# Substitutions in a nanobody designed against a putative pterin-4-alpha-carbinolamine dehydratase

The target was a putative pterin-4-alpha-carbinolamine dehydratase from Actinomycetota.

Target sequence: MPELLSDEEKGKALGRLQDWRLVEGSFERTLELADFPQAIQVVNRVAEIAESLDHHPDIDIRWRTLTFRCITHSVNGLTENDVTLAERIDGVLADAAAGQAASAG

Starting nanobody, numbered sequentially along the chain: QVQLQESGGGLVQAGGSLRLSCAASGNIYDIIYMGWYRQAPGKERELVAGIYGPELPVYADSVKGRFTISRDNAKNTVYLQMNSLKPEDTAVYYCAVRAIPRRTRIRAEDYWGQGTQVTVSS

Folding the sequences together gives this model.
């Protein structure tokens, strides 16, 4: 069973997860992509990562707006698995953010 | 752009209390973090307290048990209740907000207030 993060460990993790907030016990990130196909491509890339980690986020898709929520449901709280998942999701999103910054320029 | 309005500083005697507030406004998509930092003359700016969500406060060791941070998400406002104030707490206190601007809606940026003076006399 993965161990729950302490409040100190959550704060340290959120210092690294600078685009994530703590909402109702979950790490949560919301962002808007350029269009719906890009949003779906991001979701598909995250799905592959989640399967490889055997740890999956809650995903909310509203047109081109994505919300990712990471929590370990088996222990009803945050674990290192949620930190790892959020960091991997950030990696996927970094490519999307770089693309939007370039096209805005 | 995001604007921060700080209030609540002033002069108080040791053992007294002050309550700081900071309201964030402007084109905000999401607020990630709100917090308070302080800088005494000749010293580096240091964390006093921060809050990453409605329920995760973090505190510097020097203020634990004396200061309480809280947040009103509906008003995008963070508060710092400072009790049992000591002369060592004298500093300029800065509000800091990490927020995702509405223009980009992707990455968080850091915003700083102008600072408010807190002076604790002995």

Every structure described here was computed, and every gain, loss or tie in binding is an estimate, not a measurement.

## I28G

The predicted effect of I28G on binding was strongly negative. I28, in the binder's CDR1, had no lasting contact with the target, yet the glycine variant could not be docked reliably. Contacts don't explain this, though glycine may have loosened a loop that needed support.

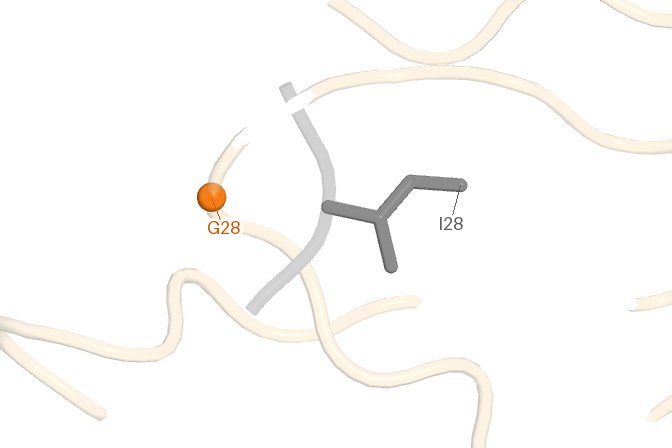
I28G laid onto the earlier design's pose, with the old side chain gray and the new one orange; no target residue (blue in these close-ups) is near enough to be drawn. Dashes in these pictures mark polar contacts in a single prediction; the text counts only contacts that most of the models share.

## I32V

With I32V in CDR1, predicted binding stayed about level. Isoleucine had rested against the target's W20 and R21, while valine touched D19 and R21. The slightly smaller branched side chain apparently served as well, and the working design kept I32.

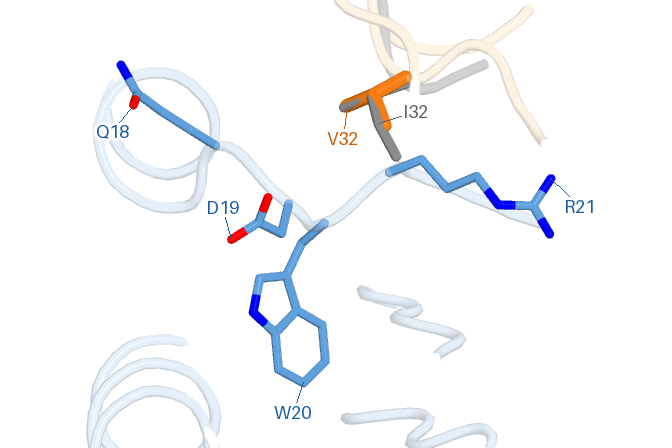
I32V with target residues Q18, D19, W20 and R21.

## Y52M

Carrying Y52M, the binder was expected to attach far less firmly. The CDR2 tyrosine had lain against L14 on a target helix, and methionine left the binder's placement uncertain. A flexible chain was probably a poor stand-in for a broad, rigid ring.

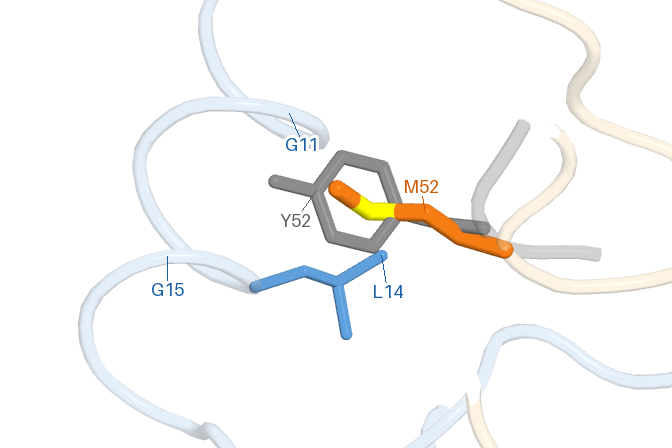
Y52M with target residues G11, L14 and G15.

## I32G

I32G had a large negative effect on predicted binding. It removed the side chain that met the target's W20 and R21, and no dependable complex emerged. Since valine had been tolerated, this position seemed to need some nonpolar bulk, or a backbone stiffer than glycine's.

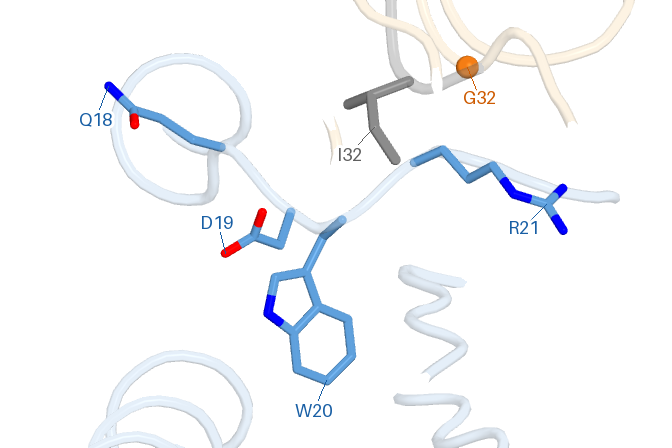
I32G with target residues Q18, D19, W20 and R21.

## R105N

With R105N in CDR3, computed binding dropped sharply. The arginine had lain along the target's E32, forming a salt bridge with it as well as a hydrogen bond between their backbones. Short, neutral asparagine presumably offered too little to replace those side-chain contacts, and the variant found no convincing position.

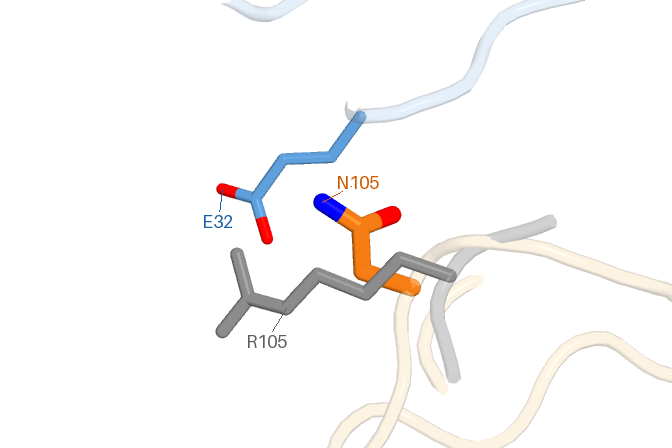
R105N with target residue E32.

## I106T

Carrying I106T, the binder was predicted to hold on more firmly. The CDR3 isoleucine had touched the target's A97 and Q100 while hydrogen bonding through its backbone to R29. Threonine kept only the hydrogen bond, so the contacts don't account for the gain. A smaller, more polar residue may simply have sat more comfortably there. T106 entered the working design.

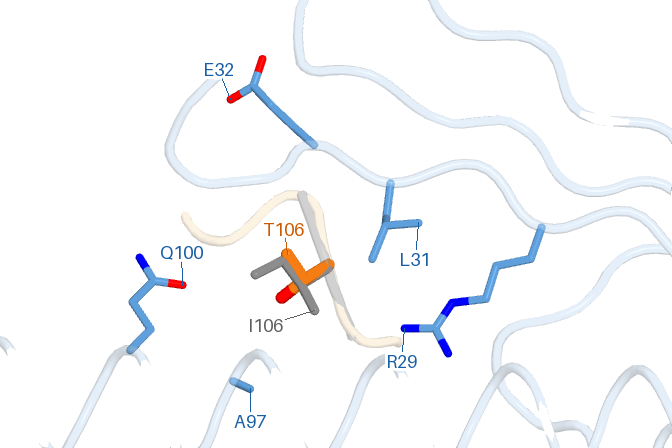
I106T with target residues R29, L31, E32, A97 and Q100.

## Y29Q

The modelled effect of Y29Q on binding was positive. In the working design, this CDR1 tyrosine only grazed the target's T30 and T65. Glutamine instead made a hydrogen bond to the backbone of T30, which lies in a strand. A flexible amide suits an available backbone group, and that likely beat a loosely seated ring. Q29 was carried forward.

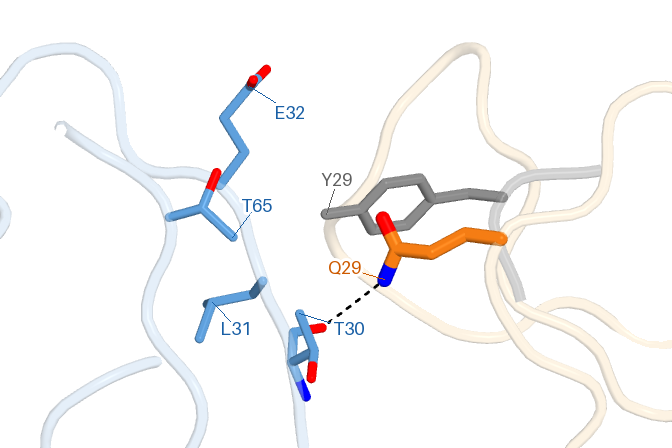
Y29Q with target residues T30, L31, E32 and T65.

## Q29F

With Q29F, predicted binding went down. Phenylalanine leaned on the target's T30 but could not supply glutamine's hydrogen bond, and the binder's R107 also stopped nestling against the target's D19. This supported the idea that the polar bond was worth more than ring contact. Q29 stayed.

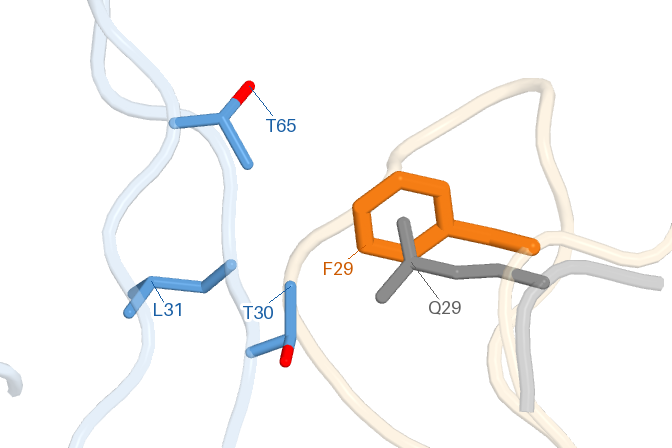
Q29F with target residues T30, L31 and T65.

## T106F

Carrying T106F, the binder was expected to attach less firmly. The ring reached the target's T30, L31, E32 and T65, but the backbone bond to R29 disappeared. So did the binder's Q29 bond to T30, its I32 contact with W20 and its R105 backbone bond to E32. The bulky ring seemed to win its contacts by displacing more useful ones, and T106 remained.

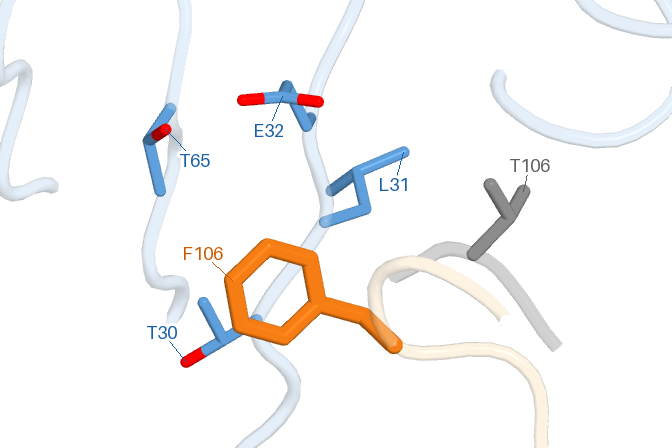
T106F with target residues T30, L31, E32 and T65.

## D30L+R105E

The predicted effect of D30L+R105E was strongly negative, and the complex became too uncertain to read. In CDR1, D30 had formed a salt bridge with the target's R21, which leucine cannot do. R105, by now without its salt bridge, had still lain against the target's E32 with their backbones bonded, and glutamate risked putting like charges together. Either substitution, or both, could have been responsible.

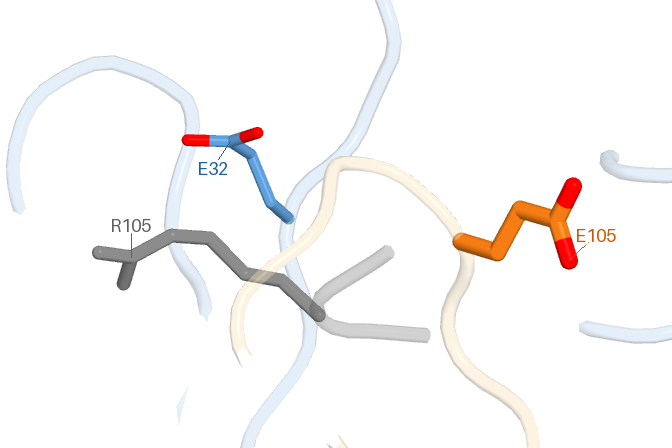
R105E laid onto the earlier design's pose, with target residue E32.

## A108S

With A108S in CDR3, computed binding was essentially unchanged. Serine preserved alanine's backbone hydrogen bond to the target's D19, and added bonds to the D19 side chain and the Q18 backbone. These may only have repaid the cost of taking polar groups out of water. The working design kept A108.

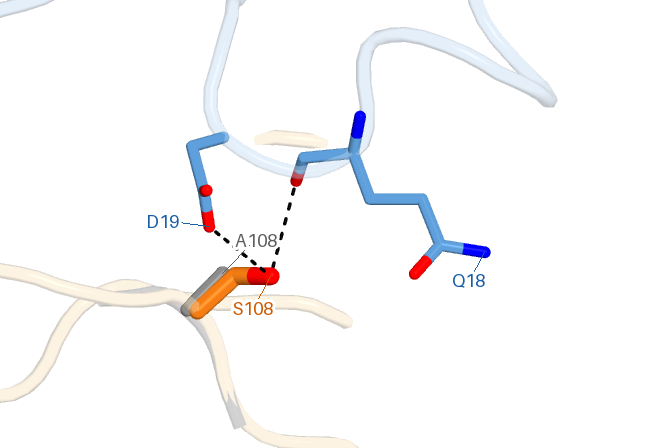
A108S with target residues Q18 and D19.

## L56I

Carrying L56I, the binder was predicted to attach much more weakly. The CDR2 leucine had fitted against the target's helical D7 and K10 and strand residue L22, whereas isoleucine gave no trustworthy binding arrangement. The two are equal in size and similarly hydrophobic, so branching closer to the backbone probably spoiled the fit.

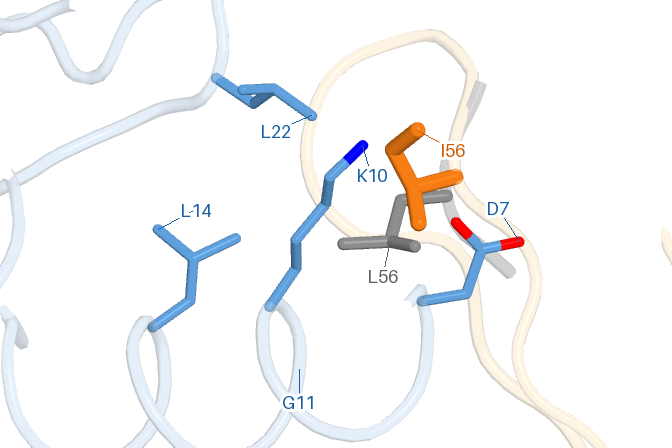
L56I with target residues D7, K10, G11, L14 and L22.

## R98G

R98G had a strongly negative effect on modelled binding. This CDR3 arginine had rested on the target's Q18 and hydrogen bonded to both its side chain and its backbone. With glycine, the binder had no well-defined placement. Losing that grip could explain it, as could extra flexibility at the base of the loop.

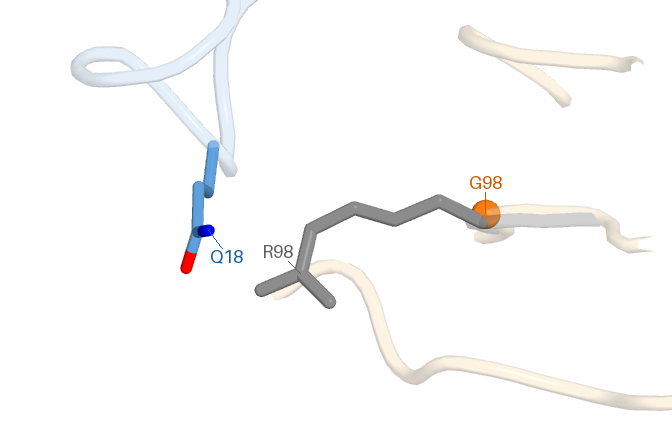
R98G laid onto the earlier design's pose, with target residue Q18.

## G53A+R105F

With G53A+R105F, predicted binding went up. In CDR2, alanine turned a glancing contact with the target's L22 into a snug one. In CDR3, F105 retained the backbone bond to the target's E32, while its side chain moved off that residue to meet L33, A34, Q38, A96, A97 and Q100. The leucine and alanines there offer a natural nonpolar bed for a ring.

The binder's T104 also gained a hydrogen bond to E32 and contact with L33, although T106 lost its bond to R29. The benefit could not be divided between the substitutions, and both joined the working design.

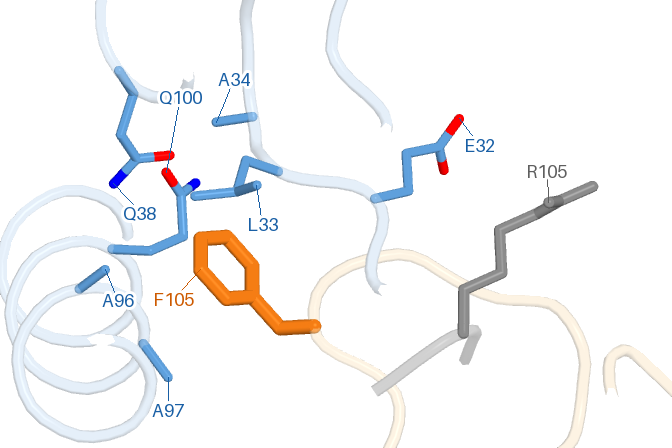
R105F, with the old binder laid onto the new pose and target residues E32, L33, A34, Q38, A96, A97 and Q100.

## F105K

Carrying F105K, the binder was expected to hold far less firmly. Lysine made no persistent contact with the target, giving up the ring's whole patch and the backbone bond to E32. The binder's T104 lost its hold on E32 and L33 too. The ring thus appeared to anchor this stretch of CDR3, and a positive charge did not replace it, even though arginine had once served here. F105 stayed.

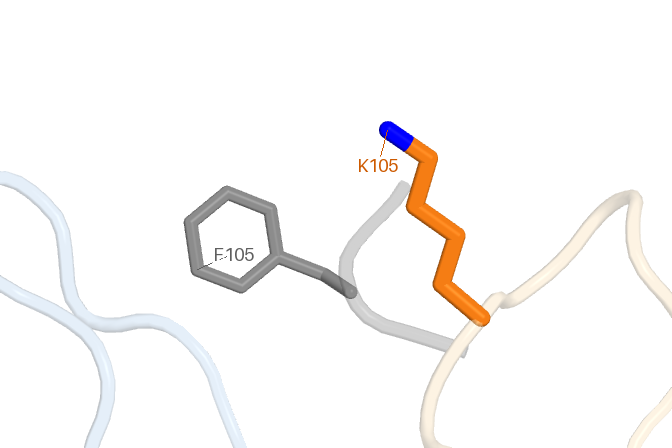
F105K, with the old binder laid onto the new pose and no target residue near enough to be drawn.

## Q29Y

The predicted effect of Q29Y, which restored the original tyrosine, was strongly negative. Like phenylalanine earlier, it traded the hydrogen bond to the target's T30 backbone for simple contact with that residue. Both rings pointed to the value of glutamine's bond, though the contacts don't show why this loss was larger. Q29 was retained.

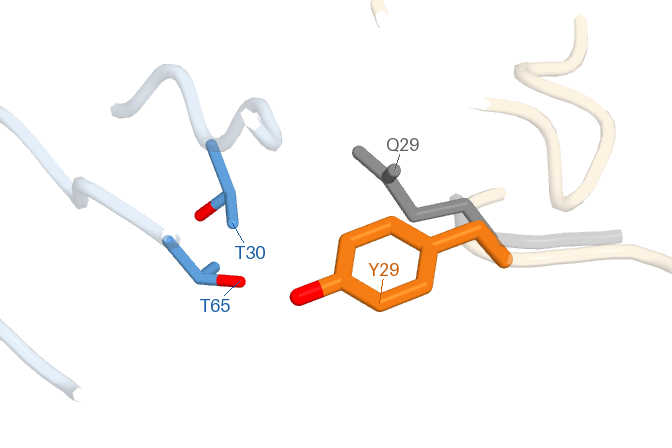
Q29Y with target residues T30 and T65.

## The final design

The best design was Y29Q+G53A+R105F+I106T relative to the start. Its predicted binding was far better than the original's, and its interface was modelled with confidence.

Final sequence: QVQLQESGGGLVQAGGSLRLSCAASGNIQDIIYMGWYRQAPGKERELVAGIYAPELPVYADSVKGRFTISRDNAKNTVYLQMNSLKPEDTAVYYCAVRAIPRRTFTRAEDYWGQGTQVTVSS

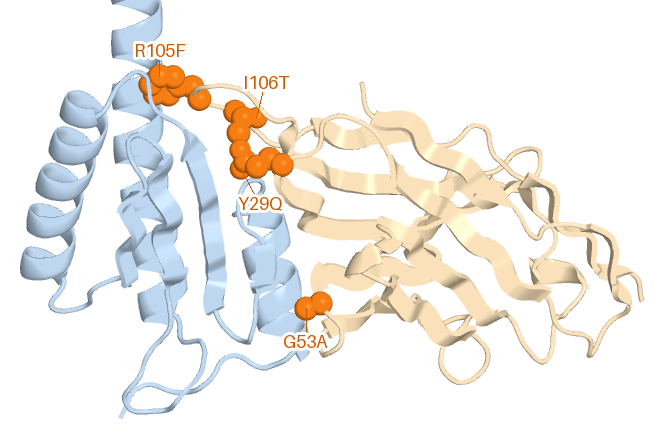
The whole final complex, with the target pale blue, the binder pale orange and the side chains that differ from the start as orange spheres.

## What this target wants from a binder

The predictions favored well-fitted nonpolar side chains at two sites. In CDR2, the binder's Y52 covered the target's L14, L56 met D7, K10 and L22, and A53 added contact with L22. In CDR3, F105 lay between the target's L33–A34 loop and nearby helices, with T104 bonded to E32. Small, polar threonine was preferred at binder position 106, although it had no steady contact in the final complex.

Along the target's Q18–R21 stretch, the models favored R98 against Q18 and a branched nonpolar residue, isoleucine or valine, at binder position 32. The binder's I100, R107 and A108 gathered around D19, with R107 forming a salt bridge, and its D30 paired with R21. Of these, I100, R107 and D30 were never changed on their own. At binder position 29, the preference was for glutamine bonding to the target's T30 backbone.

The predictions argued against glycine at binder positions 28, 32 and 98, aromatic rings at 29 and 106, and asparagine or lysine at 105. Even the mild-looking Y52M and L56I fared badly. Extra contacts alone were no guarantee of better predicted binding: serine's added bonds at 108 brought no clear gain, and the ring at 106 came with losses elsewhere.